Interviewer: The target is a PTS EIIA type-4 domain-containing protein from Coriobacteriales, possibly just one domain of it.

Target sequence: MNILLVSHGKLCEGVLDAYKMLFADAPNVSALSLTNDGVEDFRVRLDERLAALDGQGPILVMADLLGGTPYNEVYARLLEDPSRLRLVCGLNLPMLIEAGVMASATDDIDAVVQTAVSAGASGVCGAELPQEDGPEEEEDLF

Starting binder sequence: SAEKERKKAIILAKMKDVADKRLDVLARQKQVPPGSPEGRALQAELEALQEEMHRLTRLFVRVASQ

Here is the predicted structure of the unmutated complex.
């Protein structure tokens, strides 16, 4: 399964960079930024990238923002051939981490989409003040 | 360090185990009506596995960042 990150500017490149700090070998994850070269340049590069990934298993695309140009251009390709790829938005590092692990276990792209949405939503929180509860995790796993 | 990499490998193995359990639950969900008692129990199991995955992800990031 291949994961393609798309965003306005270098946001997706930054998320990929952070992901590779945690997972040293991630050849199945790549990024494609919308740049100041505009929408037509993005469309050409998107079509080239999708063509290069075809036949290498399912493609999951993660966009930064619902309704933004990166999302909309991918969504148009999804509508043309719904078997070709899946699309999620709200890209963040938790989304990529959990989707990446799930993608290593399966080619069931709909299961990976469900994981990505859950992880992305769960990963957005405000800071909380400490409570009297104990540690949040058990160290005896080691 | 060797200890950090060992801990990361243990956590990743656990995350993969949870991923496999999620796949099994999803496959079983397809075989039953969503509103049935069994369907609701499978949905609850899926949500518990999602929370376990989030816990393991936080642990992995903490270890990887040490």
């Amino acid at each position: 399964m291949n994961i393609l990150l798309v965003s306005h500017g270098k946001l997706c490149e930054g998320v990929l960079d952070a992901y590779k700090m945690l997972f040293a070998d991630a050849p199945n994850v790549s990024a494609l930024s919308l740049t100041n070269d505009g929408v037509e340049d993005f469309r050409v590069r998107l079509d080239e990238r999708l063509a290069a990934l075809d036949g290498q298993g399912p493609i999951l695309v993660m966009a930064d923002l619902l309704g933004g140009t990166p999302y909309n251009e991918v969504y148009a390709r999804l509508l043309e051939d719904p078997s070709r790829l899946r699309l999620v938005c709200g890209l963040n590092l938790p989304m990529l981490i959990e989707a990446g692990v799930m993608a290593s276990a399966t080619d069931d792209i709909d299961a990976v989409v469900q994981t990505a949405v859950s992880a992305g939503a769960s990963g957005v929180c405000g800071a909380e003040l400490p409570q009297e509860d104990g540690p949040e995790e058990e160290e005896d796993l080691f | 360090s060797a200890e950090k990499e060992r801990k990361k490998a243990i956590i990743l193995a656990k995350m993969k185990d949870v991923a496999d359990k999620r796949l099994d639950v999803l496959a079983r969900q397809k075989q039953v009506p969503p509103g049935s008692p069994e369907g609701r129990a499978l949905q609850a199991e899926l949500e518990a596995l999602q929370e376990e995955m989030h816990r393991l992800t936080r642990l992995f990031v903490r270890v990887a960042s040490q």

Designer: Every structure and binding effect described here is computed rather than measured.

Interviewer: What does p.Ala64Trp do in the binder's second helix?

Designer: It gives a predicted loss, so the starting design stays. Ala64 only grazes target Leu22, whereas tryptophan rests against both Met21 and Leu22, and binder Arg22 gains a hydrogen bond to target Gln114. These added contacts leave the loss unexplained.

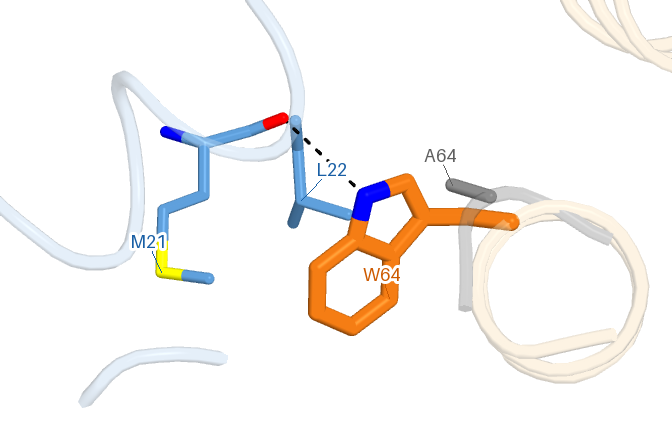
Close-up of p.Ala64Trp with target Met21 and Leu22, showing the old side chain in gray, the new one in orange and target residues in blue. These views use one predicted model apiece and draw its polar contacts as dashes; the discussion ignores those that don't recur across predictions.

Interviewer: And p.Ala27Ser in the first helix, with p.Met53Phe in the second?

Designer: The modelled interface improves, making this the best design so far. Neither alanine nor serine at 27 keeps steady contact with the target. Met53 lies against target Glu98, and phenylalanine reaches Val101 as well. Meanwhile, binder Arg22 shifts its hydrogen bond from target Thr115 to Gln114, binder Gln50 also bonds to Gln114, and binder Phe60 leaves target Leu22. A ring covering nonpolar valine plausibly helps, though the pairing prevents crediting either substitution alone.

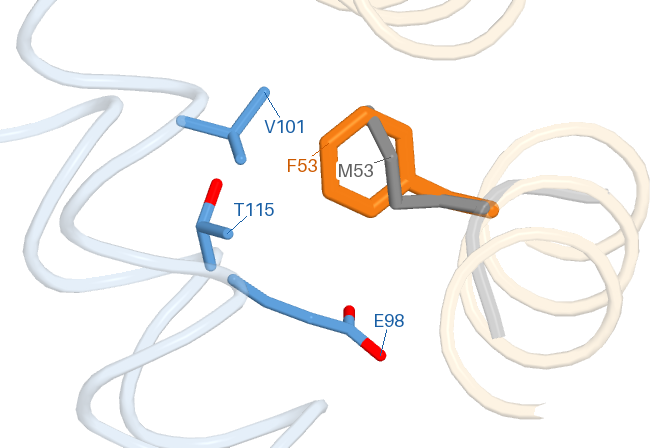
Close-up of p.Met53Phe with target Glu98, Val101 and Thr115.

Interviewer: Building on that, what about p.Ala19Leu with p.Phe53Arg?

Designer: The pair is predicted to be severely damaging and is dropped. Ala19, in the first helix, had nestled against target Met102, and Phe53 against Glu98 and Val101, but the variant has no reliable bound arrangement. Crowding at 19, a charge at 53, or both could be responsible.

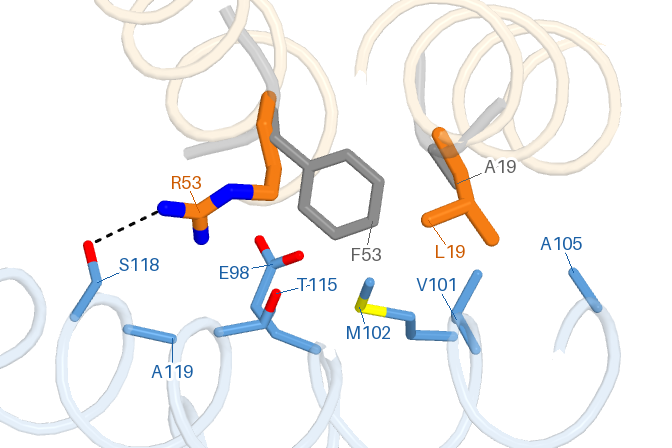
Close-up of p.Ala19Leu and p.Phe53Arg with target residues including Glu98, Val101 and Met102.

Interviewer: How do p.Lys7Pro and p.Ile10Leu fare together?

Designer: They are predicted to be tolerated, with no real gain, and are not kept. Both first-helix positions lose their contact with Phe142, at the tip of the target's tail. Even with proline, which tends to disrupt helices, little changes, suggesting that these contacts contribute little.

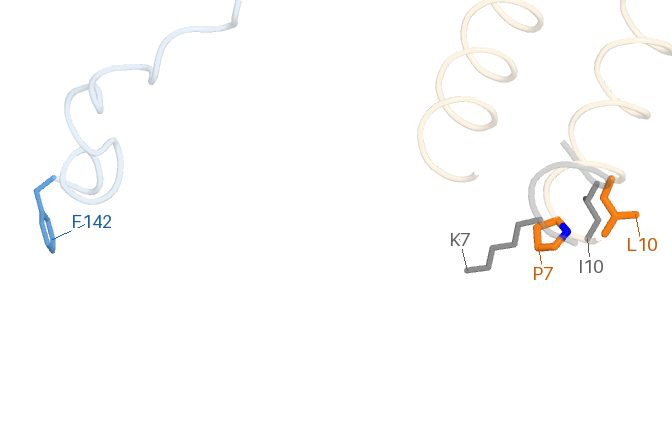
Close-up of p.Lys7Pro and p.Ile10Leu with target Phe142.

Interviewer: What happens with p.Lys16Leu in the first helix?

Designer: It is predicted to strengthen binding and joins the best design so far. Lysine brushes target Ser104, while leucine lightly touches both Ser104 and Val101. Binder Leu26 also gains contact with target Gln114. The direct contacts are faint, but a nonpolar, helix-friendly residue may suit the surroundings of Val101 better than a charged one.

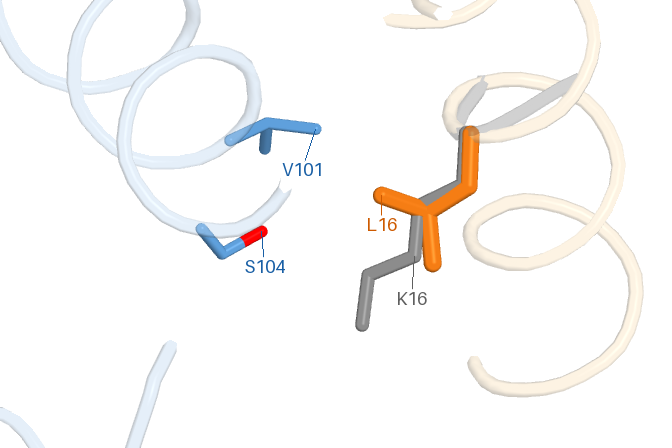
Close-up of p.Lys16Leu with target Val101 and Ser104.

Interviewer: What about p.Leu23Thr with p.His54Ile, one in each helix?

Designer: The calculation strongly disfavors them, and both are discarded. Leu23 sits against target Met102 and Thr106, which the shorter threonine only skims. His54 hydrogen-bonds to target Glu98 and Ser118 and lies along Ala119 and Ser122, whereas isoleucine cannot form those bonds and hardly reaches Glu98 or Ser122. Binder Thr57 loses its bond to Glu98 too. Binder Arg22 picks up a salt bridge to Glu98 and a hydrogen bond to Ser118, apparently without compensating. Either substitution could account for the loss.

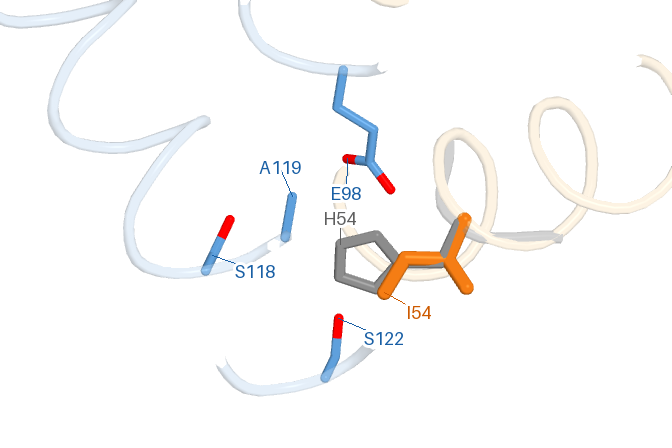
Close-up of p.His54Ile with target Glu98, Ser118, Ala119 and Ser122.

Interviewer: And p.Phe53Tyr?

Designer: The modelled interface deteriorates sharply, so phenylalanine stays. Tyrosine keeps the contacts with target Glu98 and Val101 and adds hydrogen bonding to the backbone of Glu98 and Met102, while binder Leu16 settles against Val101. The contacts alone don't explain the loss. Perhaps burying a hydroxyl against a helix costs more than its bonds repay.

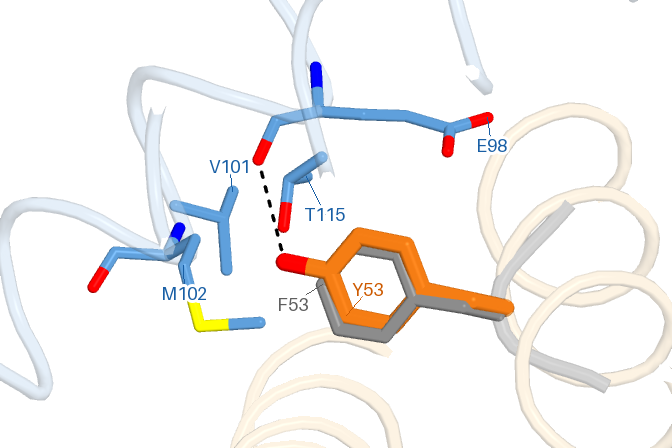
Close-up of p.Phe53Tyr with target Glu98, Val101, Met102 and Thr115.

Interviewer: What does p.Lys8Tyr do in the first helix?

Designer: It brings a large predicted loss and is set aside. Lys8 has only glancing contact with target Leu22, yet with tyrosine the binder finds no dependable placement. The ring may be hard to accommodate, but so faint an original contact offers little explanation.

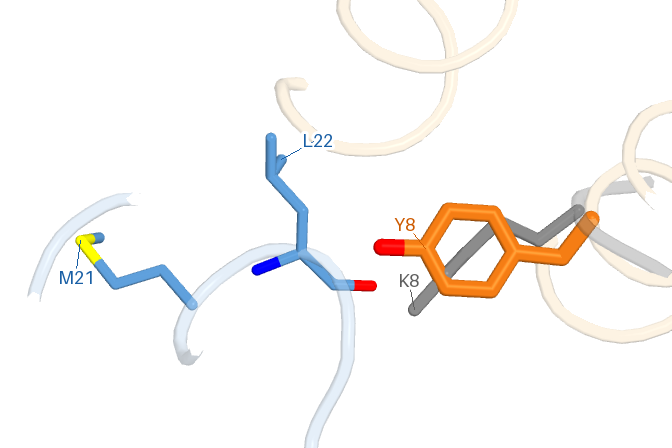
Close-up of p.Lys8Tyr with target Met21 and Leu22, overlaid on the earlier design's pose.

Interviewer: How about p.Phe53Ile?

Designer: That is predicted to weaken binding greatly, and Phe53 remains. In place of a ring lying on target Glu98 and Val101, there is no trustworthy complex to inspect. Being nonpolar seems insufficient here: isoleucine is shorter and branches near the backbone, so it may fit poorly.

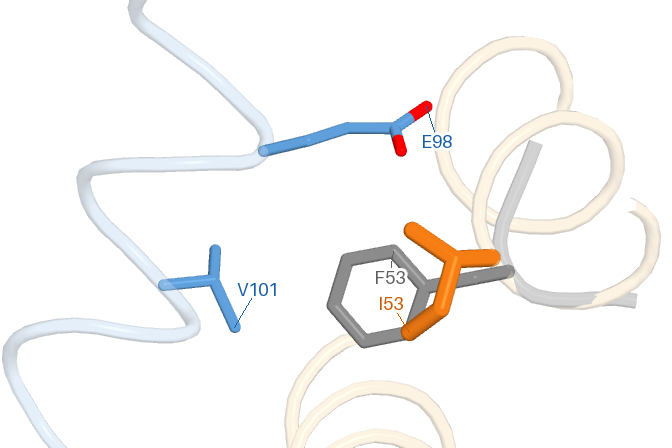
Close-up of p.Phe53Ile with target Glu98 and Val101, overlaid on the earlier design's pose.

Interviewer: And p.Ala19Ser?

Designer: It is disfavored by the calculation, so alanine stays. Both residues touch target Met102. With that contact preserved, the likely cost is a polar hydroxyl beside a greasy methionine, or serine's weaker preference for helices.

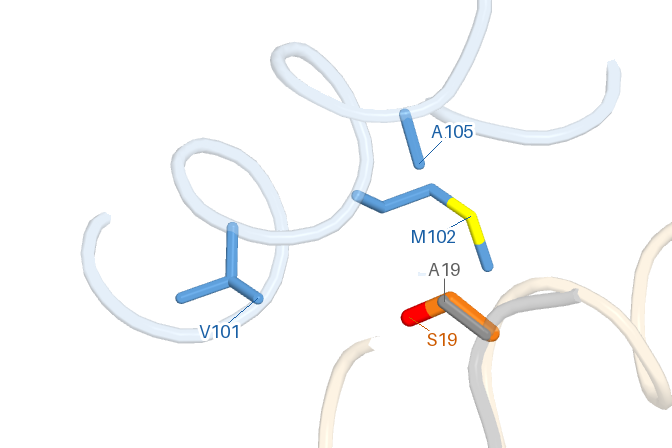
Close-up of p.Ala19Ser with target Val101, Met102 and Ala105.

Interviewer: What comes of p.Arg22Ile in the first helix?

Designer: A predicted gain, and the variant becomes the best design so far. Arginine lies against target Met102 and Thr115 and hydrogen-bonds to Gln114. Isoleucine keeps only Met102, and binder Leu26 also lets go of Gln114. However, binder Leu16 now rests on target Val101, binder Leu23 on Ala105, and binder Phe53 on Thr115. I infer that a compact nonpolar residue lets its neighbors settle closer, outweighing the lost bond.

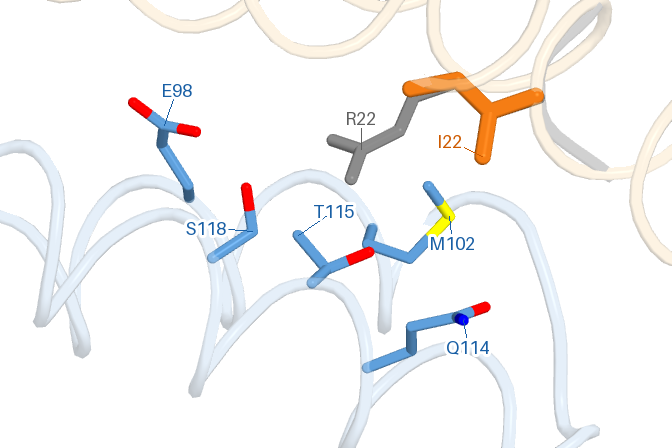
Close-up of p.Arg22Ile with target Glu98, Met102, Gln114, Thr115 and Ser118.

Interviewer: On that background, what about p.Ala19Ile?

Designer: The modelled interface gets worse, and Ala19 is retained. Isoleucine reaches target Val101 as well as Met102, but binder Leu16, Ile22 and Leu23 lose their contacts with Val101, Met102 and Ala105, respectively. The extra bulk probably props the helix away from the target. Together with the serine result, this suggests a spot for something both small and nonpolar.

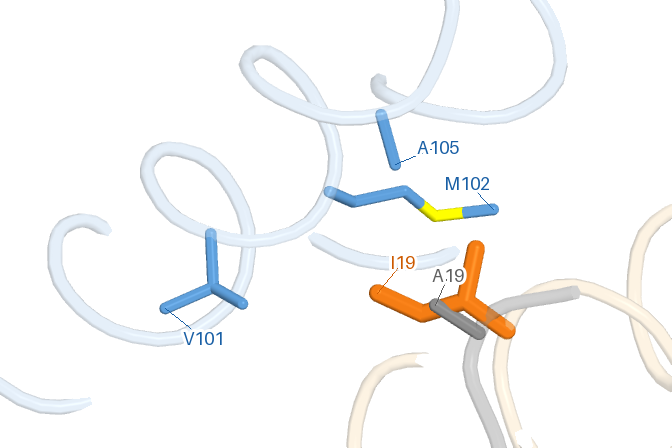
Close-up of p.Ala19Ile with target Val101, Met102 and Ala105.

Interviewer: How does p.Lys7Phe fare?

Designer: It is essentially neutral in the calculation and is not adopted. Unlike lysine, the ring makes no steady contact with target Phe142. Binder Ile10 and Ile11 also lose Phe142, and binder Lys14 loses target Leu141. The tail again appears dispensable.

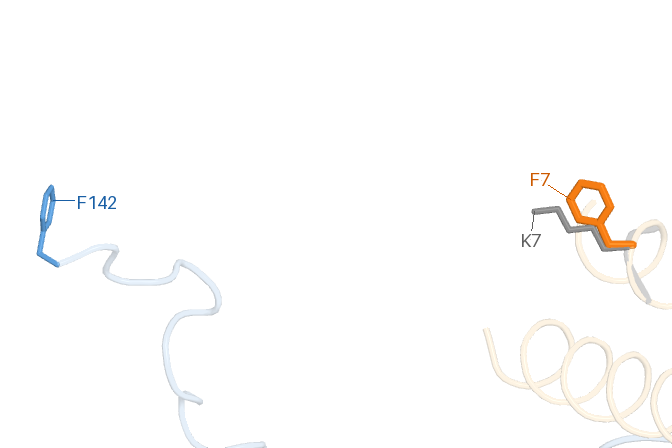
Close-up of p.Lys7Phe with target Phe142.

Interviewer: And p.Leu59Ile in the second helix?

Designer: Predicted binding hardly changes, so leucine stays. It grazes target Glu138, Leu141 and Phe142, while isoleucine sits more firmly against Glu138 and Leu141. Closer contact with this probably flexible tail seems to earn nothing.

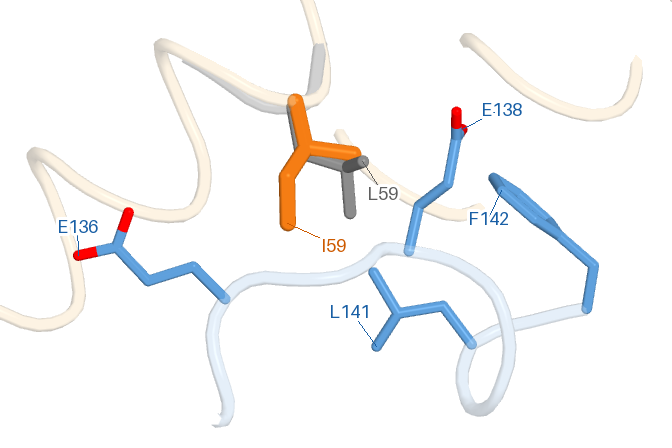
Close-up of p.Leu59Ile with target Glu136, Glu138, Leu141 and Phe142.

Interviewer: What about p.Leu12His in the first helix?

Designer: The calculation finds it tolerated but no better, and it is left out. Leucine touches target Val101, whereas histidine leans on Phe23 in a target loop. One contact may simply offset the other.

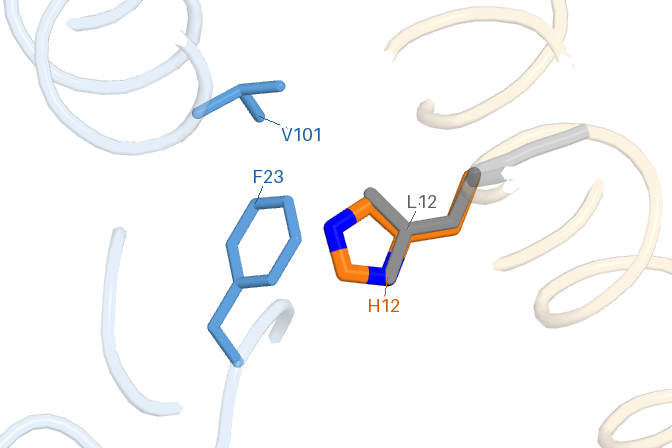
Close-up of p.Leu12His with target Phe23 and Val101.

Interviewer: What happens when p.Lys7Ser accompanies p.Thr57Lys?

Designer: Together they cause a steep predicted loss, and neither is kept. No credible bound arrangement emerges. Lys7 had touched target Phe142, while Thr57, in the second helix, had fitted against target Ile97 and Glu98 and hydrogen-bonded to Glu98. Since position 7 accepts other substitutions, I suspect that lysine is too long for position 57, despite the acid nearby. No variant isolates it, though.

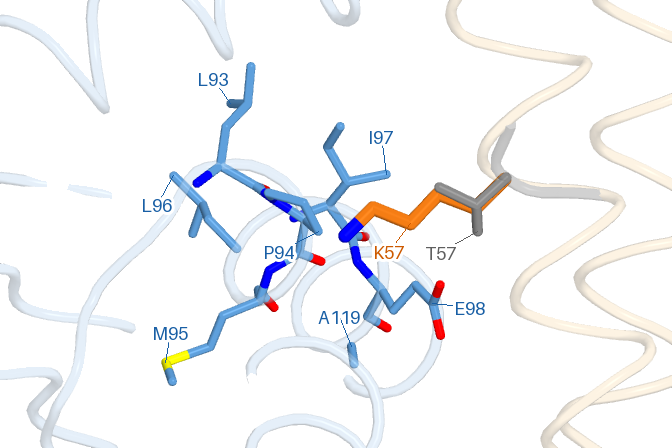
Close-up of p.Thr57Lys with target residues including Ile97, Glu98 and Ala119, overlaid on the earlier design's pose.

Interviewer: And p.Leu26Ile with p.Arg62Leu?

Designer: The prediction stays about level, so the best design so far is unchanged. At 26, in the first helix, isoleucine preserves the contact with target Ala111. At 62, in the second, leucine gives up the salt bridge to target Glu138, and binder Lys7, Ile10 and Ile11 release Phe142. A salt bridge to the tail may be worth little because water competes for exposed charges.

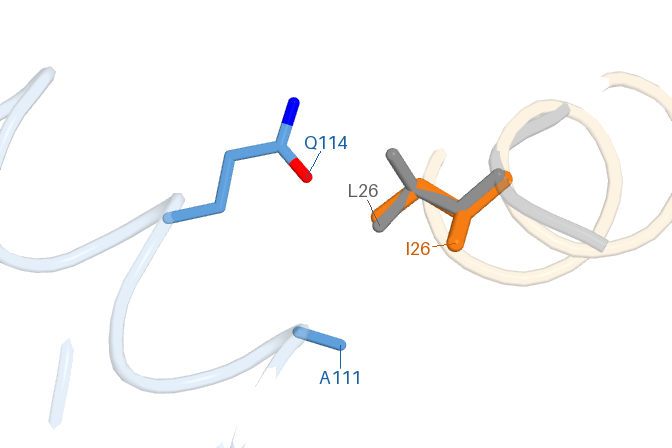
Close-up of p.Leu26Ile with target Ala111 and Gln114.

Interviewer: What does p.Phe53Arg do by itself?

Designer: It is predicted to be highly damaging, so Phe53 stays. Arginine still touches target Glu98 and Thr115, adding a salt bridge to Glu98 and a hydrogen bond to Ser118, but it abandons Val101. Binder His54 loses its packing against Glu98 and Ser118, though it gains a bond to Ser122. Binder Lys8 and Phe60 make new contacts with target Leu22. Given the tyrosine and isoleucine results, this site appears to need the shape and nonpolar character of phenylalanine more than extra polar bonds.

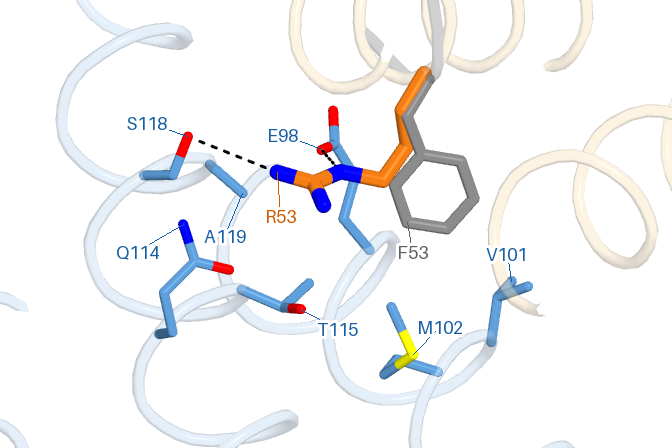
Close-up of p.Phe53Arg with target residues including Glu98, Val101, Thr115 and Ser118.

Interviewer: And p.Arg55Phe in the second helix?

Designer: It makes no appreciable predicted difference and is not carried forward. Arginine only brushes target Glu139, and phenylalanine has no lasting partner. Binder Lys7, Ile10 and Ile11 lose target Phe142, again at no evident cost.

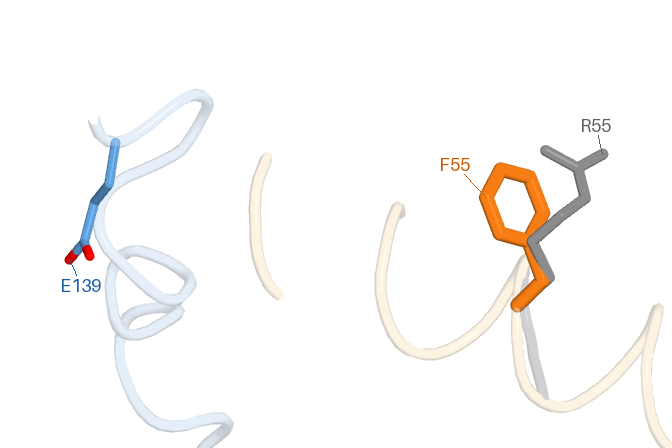
Close-up of p.Arg55Phe with target Glu139.

Interviewer: Which design is best overall?

Designer: The one carrying p.Lys16Leu, p.Arg22Ile, p.Ala27Ser and p.Met53Phe. It is strongly favored over the starting design, and its interface is modelled with confidence.

Final binder sequence: SAEKERKKAIILAKMLDVADKILDVLSRQKQVPPGSPEGRALQAELEALQEEFHRLTRLFVRVASQ

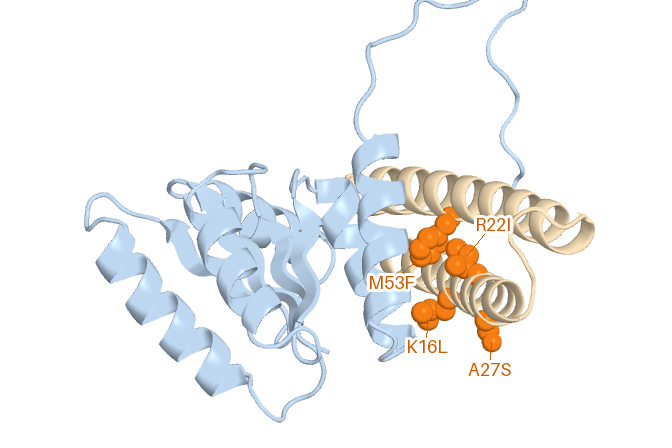
The whole final complex, with the target in pale blue, the binder in pale orange and side chains that differ from the start as orange spheres.

Interviewer: What does this target want from a binder?

Designer: The predictions favor close nonpolar packing on the target's helical surface around Val101, Met102 and Ala105. The binder's first helix supplies it through Met15, Leu16, Ile22 and Leu23, with small Ala19 among them. On the second helix, they favor phenylalanine at 53, covering target Glu98, Val101 and Thr115. Beside it, binder His54 and Thr57 hydrogen-bond to Glu98, and His54 also to Ser118. Both look worth preserving, although each is changed only in a pair.

The calculations argue against tyrosine, isoleucine or arginine at binder position 53, serine or isoleucine at 19, tyrosine at 8 and tryptophan at 64. Contacts with the target's tail, from Glu138 to Phe142, come and go with little predicted effect. Added hydrogen bonds or salt bridges are no guarantee of a predicted gain, and a snug fit on the helical surface appears to matter more.